Scientist: The target is a helix-turn-helix transcriptional regulator from Acetobacteraceae, with this sequence: MSLATRLRTLREHATLGQAEVAAALDVSIPTVSEWESGKKKPSRHRIPALARLFGVSTDYLLSGQELRLPDRDENGEEESLVALYRAADREVKIAVMTLLRAASDKN

The starting design is a nanobody, numbered sequentially along its chain: QVQLVESGGGLVQAGGSLRLSCAASGFTVSSRYMYWYRQAPGKEREWVAAIGRSGSSTEYADSVKGRFTISRDNAKNTVYLQMNSLKPEDTAVYYCYVHIFSSYWGQGTQVTVSA

Folding the sequences together gives this model.
């Protein structure tokens, strides 16, 4: 599914007319029509505003796929992590959480 | 309340010129894209021209490029359509249009271009 078709589908699912999208993006109605026909692409700086308007990620808007993190260890590593954490003494629990928080802040 | 009132239509020979005016009230014409559309008898209403908030953002349908010019006068809160080199195919009712939470149309002004 192209970006053009995805934009039209998202707009129709949101029950918005092209005039409403045009107003939200501060572009002309013909510009929205040309985006949806594939004659033109939205400029790069408009992609975040379109994503916000439709309530989707920019990755979905551009590629048609949400980035999927692995289901976080369908092999049971998360369950093992929880069990190990529960069994750990207080000092180890603190160290683990400090490391995980530091890694999360960087990301 | 938003109102749009078109004027300046009339009968003109092919090759002639007309200037349409759209007097707006209830909003500032520089705050939104403003549009001209037209509708010939028995046909769907079609877009003709647009002017953006900066005034330098003007756009035209292919059928009128080079012949029509959209402009505005912010002091008069009015949008214009200068139509030159008119053709019989330009015969239509011309409408001013704006979108502000909903769509607003003027009543239209008739333009008739005789061969």

How does it sit on the target?

Colleague: Every structure and outcome here is a computed prediction, not an assay measurement. The nanobody covers a target loop, Asp26 to Ser28, and parts of the helices on either side. From CDR1, Tyr33 rests on the target's Val27 and Ser28, while Tyr35 lies against Ser28 and Ile29 and hydrogen-bonds to the Ile29 backbone. From CDR2, Arg53 forms a salt bridge with the target's Asp26, and Glu59 hydrogen-bonds to Ser28. Framework Trp47 meets the target's Pro30. In CDR3, Tyr97 touches the target's Ile29, and His99 reaches Ala19 and Glu20.

Scientist: The first design is Y35R/R53G, replacing the binder's tyrosine on Ser28 and Ile29 and its arginine on Asp26. What happens?

Colleague: Predicted binding is greatly reduced, and the nanobody has no reliable placement. A flexible cation replaces an aromatic ring, and glycine cannot make the salt bridge. Either could be costly, but this design cannot separate them.

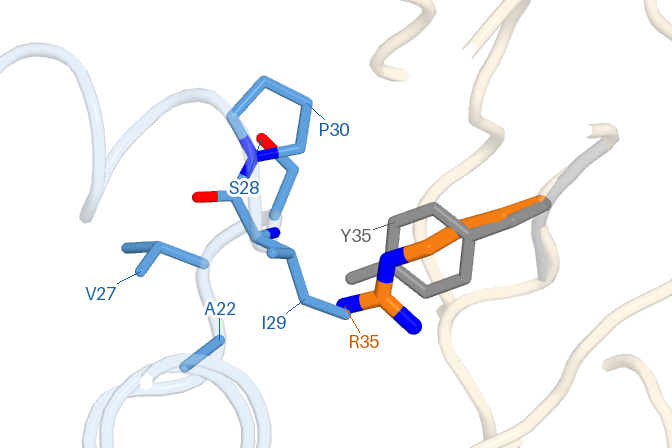
Y35R on the earlier design's pose near target Ala22 and Val27 to Pro30, with the old side chain gray, the new one orange and target residues blue. In every panel, a dashed line is a polar contact in that particular model; the text follows the consensus of the predictions, so the two can differ.

Scientist: What about Y35N alone, at the tyrosine that bonds to the target's Ile29 backbone?

Colleague: It ranks far below the starting design, with no trustworthy pose. Asparagine can form hydrogen bonds, but it is probably too short to make this one or to cover the same surface.

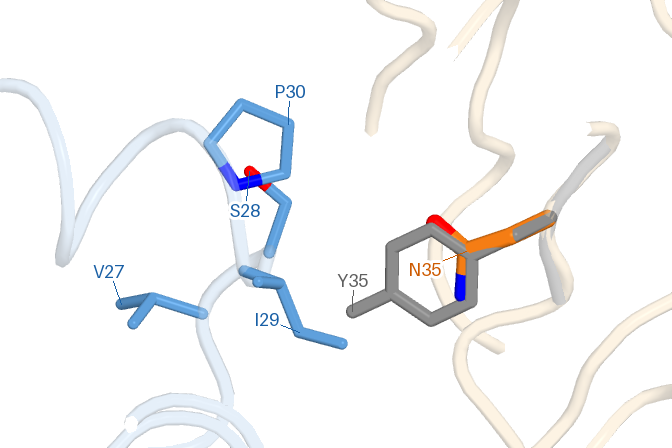
Y35N laid onto the earlier design's pose, with target Val27 to Pro30.

Scientist: Y33F/Y35L changes both the tyrosine over the target's Val27 and Ser28 and the one over Ser28 and Ile29. How does it fare?

Colleague: The calculation strongly disfavors it and leaves the binding position uncertain. Both side chains remain hydrophobic, but both lose their hydroxyls, and position 35 also loses its ring. Losing the bond to Ile29 is a plausible cause, though neither edit is isolated.

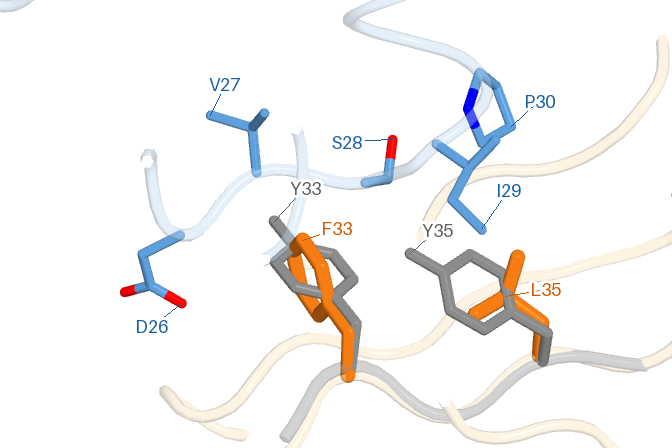
Y33F/Y35L laid onto the earlier design's pose, with target Asp26 to Pro30.

Scientist: And Y33W, on its own? The binder's Tyr33 touches Val27 and Ser28.

Colleague: Predicted binding is improved, making this the best design so far. Trp33 keeps those contacts, extends onto the target's Asp26 and hydrogen-bonds to it. The broader indole ring, with its NH donor, seems well suited to a loop carrying an acidic residue. Y33W is carried forward.

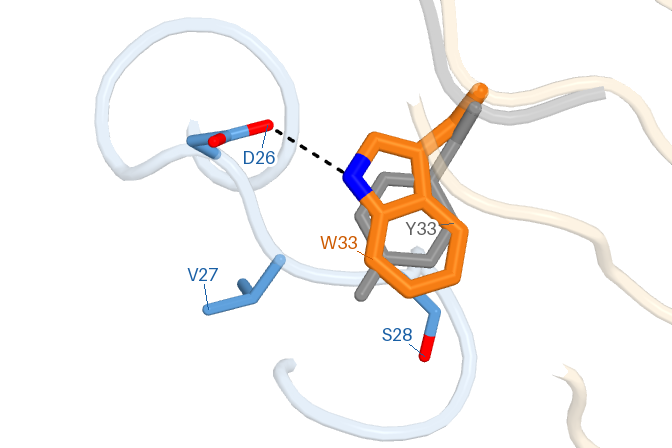
Y33W beside target Asp26, Val27 and Ser28.

Scientist: With Trp33 in place, Y35F takes the hydroxyl off the ring that lies against Ser28 and Ile29. What is the result?

Colleague: The modelled interaction gets much weaker, and no dependable pose emerges. Since only the hydroxyl is removed, this is good evidence that it matters, most likely through its hydrogen bond to the target's Ile29 backbone.

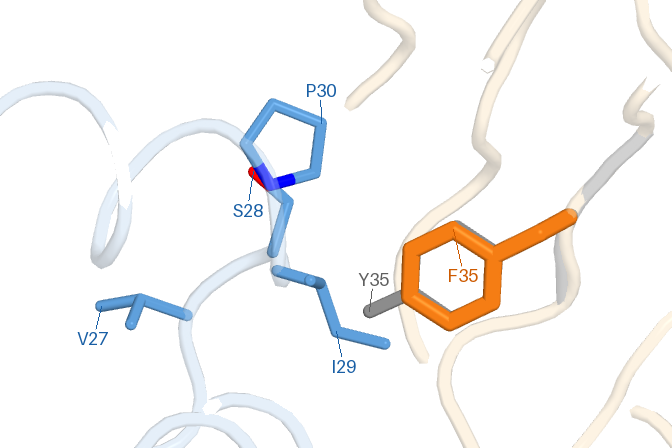
Y35F laid onto the earlier design's pose, with target Val27 to Pro30.

Scientist: Now Y35R replaces that same tyrosine on Ser28 and Ile29, this time with the binder's Arg53 retained. How does it compare?

Colleague: It ranks far lower than the best design so far, without a convincing placement. So arginine at 35 is enough to do the damage even when Arg53 is present. It offers hydrogen-bond donors, but presumably with the wrong geometry, and it brings a charge against uncharged target residues.

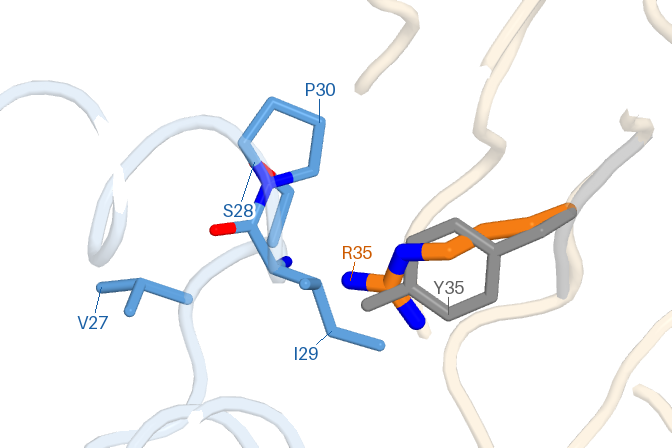
Y35R laid onto the earlier design's pose, with target Val27 to Pro30.

Scientist: Over in CDR3 there is H99N. In the best design so far, His99 touches the target's Ala19. What does the calculation say?

Colleague: The edit is expected to hurt. Asn99 still touches Ala19, and the binder's Arg53 gains some packing against Asp26, so the contacts alone don't explain the drop. Perhaps a small amide covers the helix less well than a ring.

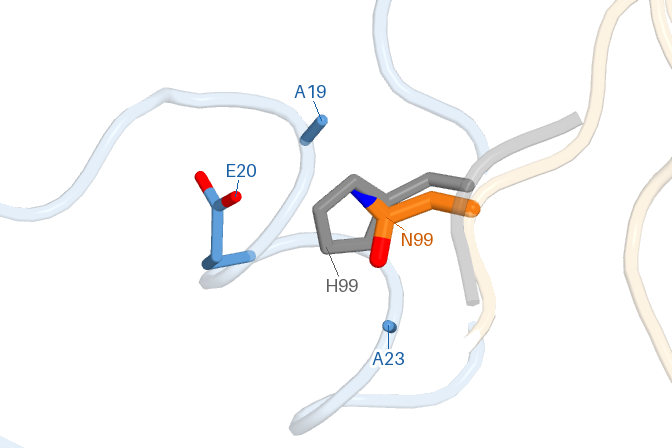
H99N beside target Ala19, Glu20 and Ala23.

Scientist: And H99Y, replacing the same histidine on Ala19?

Colleague: The modelled interaction gets stronger, and this becomes the best design so far. Tyr99 lies along the target's Ala19, Glu20 and Ala23, with a hydrogen bond to Glu20. Alanines a helical turn apart leave a low, nonpolar patch that a larger ring can plausibly cover. This design alone doesn't tell whether the gain comes from ring or hydroxyl. Tyr99 joins Trp33.

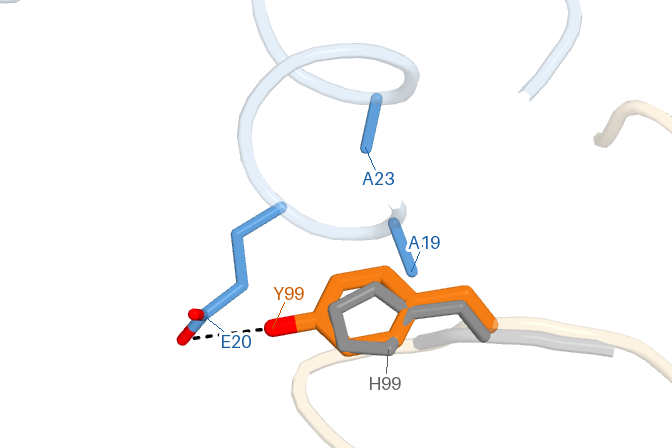
H99Y beside target Ala19, Glu20 and Ala23.

Scientist: Next is G55S/F101D. Neither Gly55 in CDR2 nor Phe101 in CDR3 has a persistent contact with the target. Does anything change?

Colleague: The pair ranks higher, so both edits are kept in the best design so far. Neither Ser55 nor Asp101 settles against the target, and the contacts leave the gain unexplained. An effect on the binder's loop shapes is conceivable, but neither edit can be credited individually.

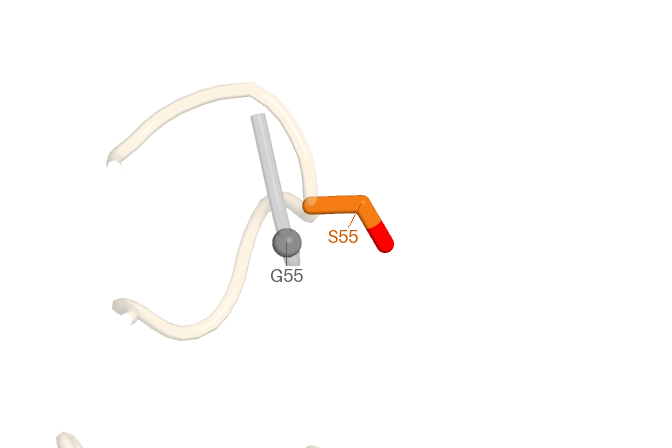
G55S, with no target residue close enough to be drawn.

Scientist: Y35Q/R53H alters the tyrosine bonded to the target's Ile29 and the arginine paired with Asp26. Where does that land?

Colleague: Far below the best design so far, with the pose unresolved. Glutamine is polar but lacks the rigid ring, and histidine is shorter than arginine and usually neutral. Both interactions may suffer, though their shares of the loss are unknown.

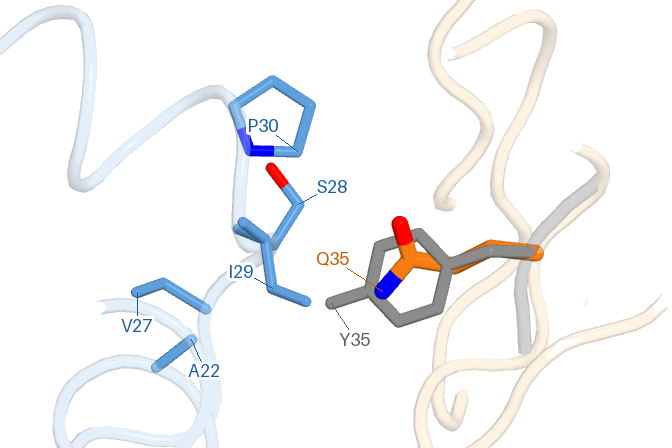
Y35Q laid onto the earlier design's pose, with target Ala22 and Val27 to Pro30.

Scientist: What does R53E do by itself, at the binder's salt bridge to Asp26?

Colleague: Predicted binding is sharply reduced, and the nanobody cannot be placed with confidence. The likely reason is that a negative charge now faces the target's aspartate, turning attraction into repulsion.

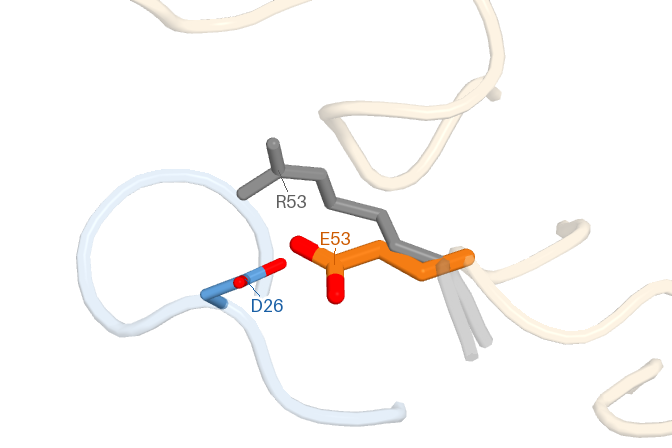
R53E beside target Asp26.

Scientist: And R53Y, which puts a neutral ring in place of the arginine paired with Asp26?

Colleague: It is disfavored, though less severely than glutamate. Tyr53 rests against Asp26, but the salt bridge is gone, and the binder's Trp33 loses a hydrogen bond that it makes to the Asp26 backbone in the best design so far. The order of arginine, tyrosine and glutamate suggests that charge matters here and that packing cannot replace it.

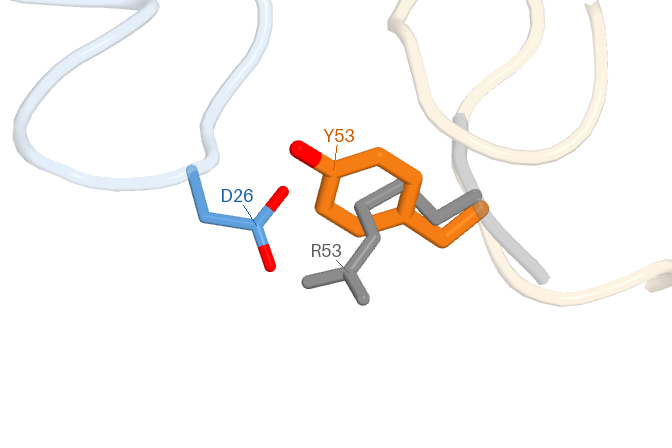
R53Y beside target Asp26.

Scientist: Y35W brings tryptophan to the position where tyrosine meets the target's Ser28 and Ile29. What is the outcome?

Colleague: It is expected to hurt a great deal, and no reliable arrangement is found. Tryptophan has a ring and a donor, but it is wider and its NH sits differently from a tyrosine hydroxyl. What suits binder position 33 apparently does not fit at 35.

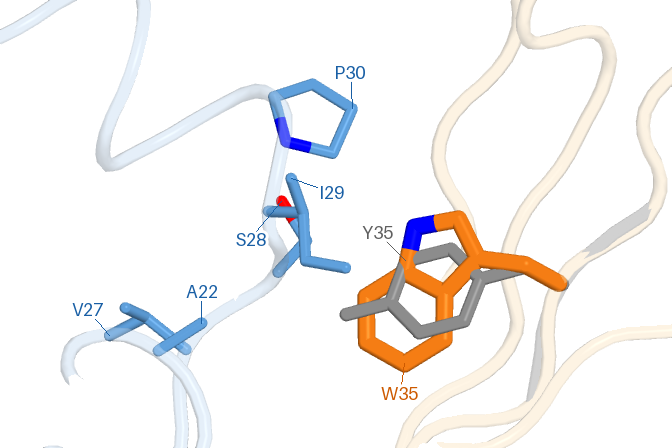
Y35W laid onto the earlier design's pose, with target Ala22 and Val27 to Pro30.

Scientist: A50H is in CDR2, where the binder's alanine only grazes the target's Ser28. How does that go?

Colleague: The modelled interaction gets much weaker. His50 does contact Ser28 and Pro30, but the binder loses the hydrogen bonds from Trp33 to the Asp26 backbone and from Glu59 to Ser28. The added bulk probably pushes the target loop away from its partners, so a new contact can cost more than it brings.

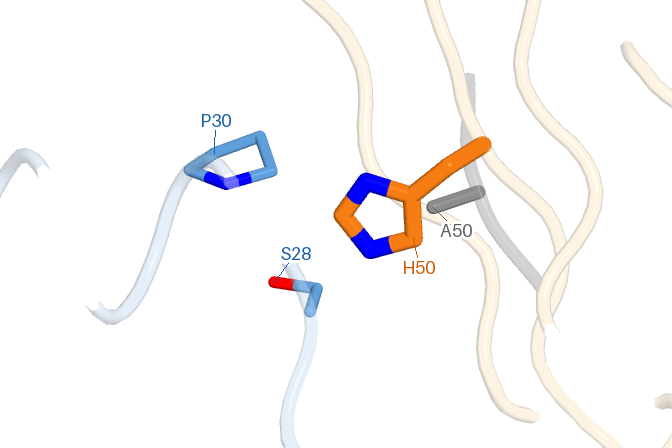
A50H beside target Ser28 and Pro30.

Scientist: What about Y35H, a smaller polar ring for the tyrosine on Ser28 and Ile29?

Colleague: That design ranks far lower, and its docking is uncertain. Histidine is aromatic and can hydrogen-bond, but its nitrogens likely fall short of where the tyrosine hydroxyl meets the target backbone.

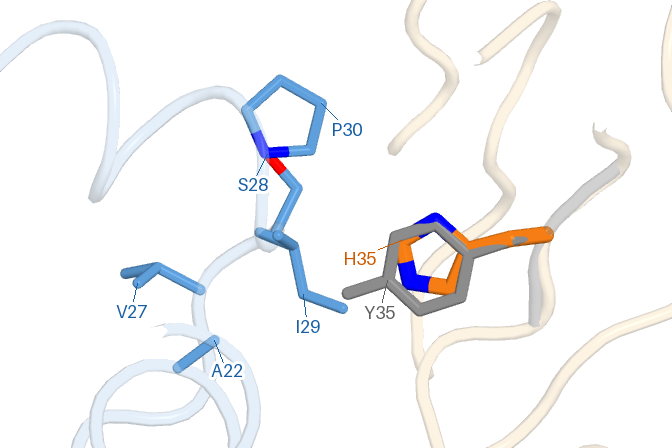
Y35H laid onto the earlier design's pose, with target Ala22 and Val27 to Pro30.

Scientist: Y99F removes the hydroxyl from the CDR3 ring lying along the target's Ala19, Glu20 and Ala23. What follows?

Colleague: Predicted binding is essentially unchanged, and the best design so far keeps Tyr99. Phe99 touches the same residues. Together with the lower ranks of histidine and asparagine, this suggests that ring coverage matters here and that the hydrogen bond seen earlier to Glu20 adds little.

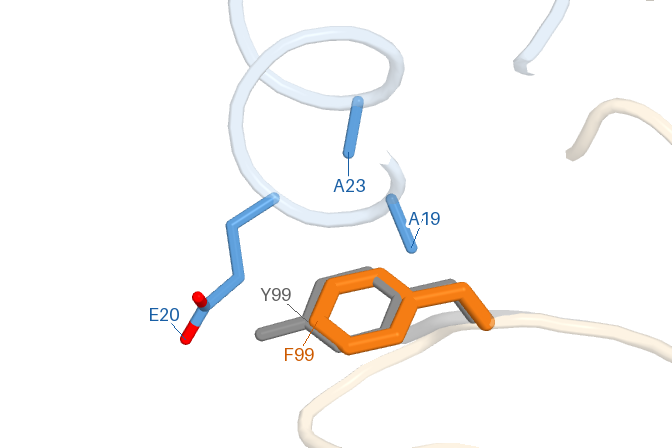
Y99F beside target Ala19, Glu20 and Ala23.

Scientist: And Y35S, which keeps a hydroxyl at the position that bonds to the target's Ile29?

Colleague: The calculation heavily disfavors it and gives no credible pose. Serine holds its hydroxyl close to the binder's own backbone, presumably out of reach of Ile29. With the phenylalanine result, this implies that position 35 needs the hydroxyl and the ring that positions it.

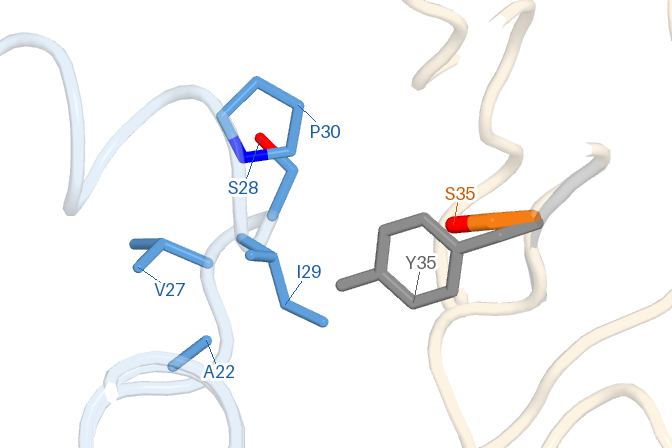
Y35S laid onto the earlier design's pose, with target Ala22 and Val27 to Pro30.

Scientist: Which design is best overall?

Colleague: The one carrying Y33W/G55S/H99Y/F101D, which ranks far higher than the start and has a confidently predicted interface. Its sequence is: QVQLVESGGGLVQAGGSLRLSCAASGFTVSSRWMYWYRQAPGKEREWVAAIGRSSSSTEYADSVKGRFTISRDNAKNTVYLQMNSLKPEDTAVYYCYVYIDSSYWGQGTQVTVSA

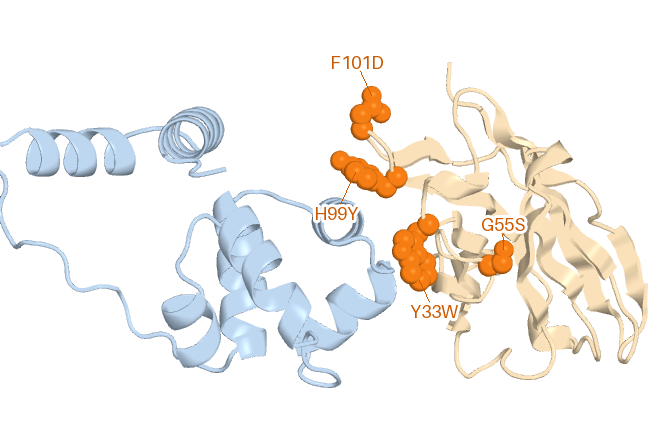
The whole final complex, with the target pale blue, the binder pale orange and the side chains that differ from the start as orange spheres.

Scientist: So what does this target want from a binder?

Colleague: The predictions favor tyrosine at binder position 35, against the target's Ser28 and bonded to the Ile29 backbone; every replacement tried ranks far lower. Around the target's Asp26, they favor tryptophan at 33 for coverage and hydrogen bonding, and arginine at 53 for the salt bridge. On the helix bearing Ala19, Glu20 and Ala23, they favor tyrosine or phenylalanine at 99.

The binder's Trp47 on Pro30, Glu59 on Ser28 and Tyr97 on Ile29 complete the modelled interface, though they are never varied. Ser55 and Asp101 are favored as a pair, for reasons the contacts don't reveal. The calculation argues against giving up Tyr35, removing or especially reversing the charge at 53, shrinking 99 to a small polar side chain, or crowding the target loop with a bulky residue like histidine at 50.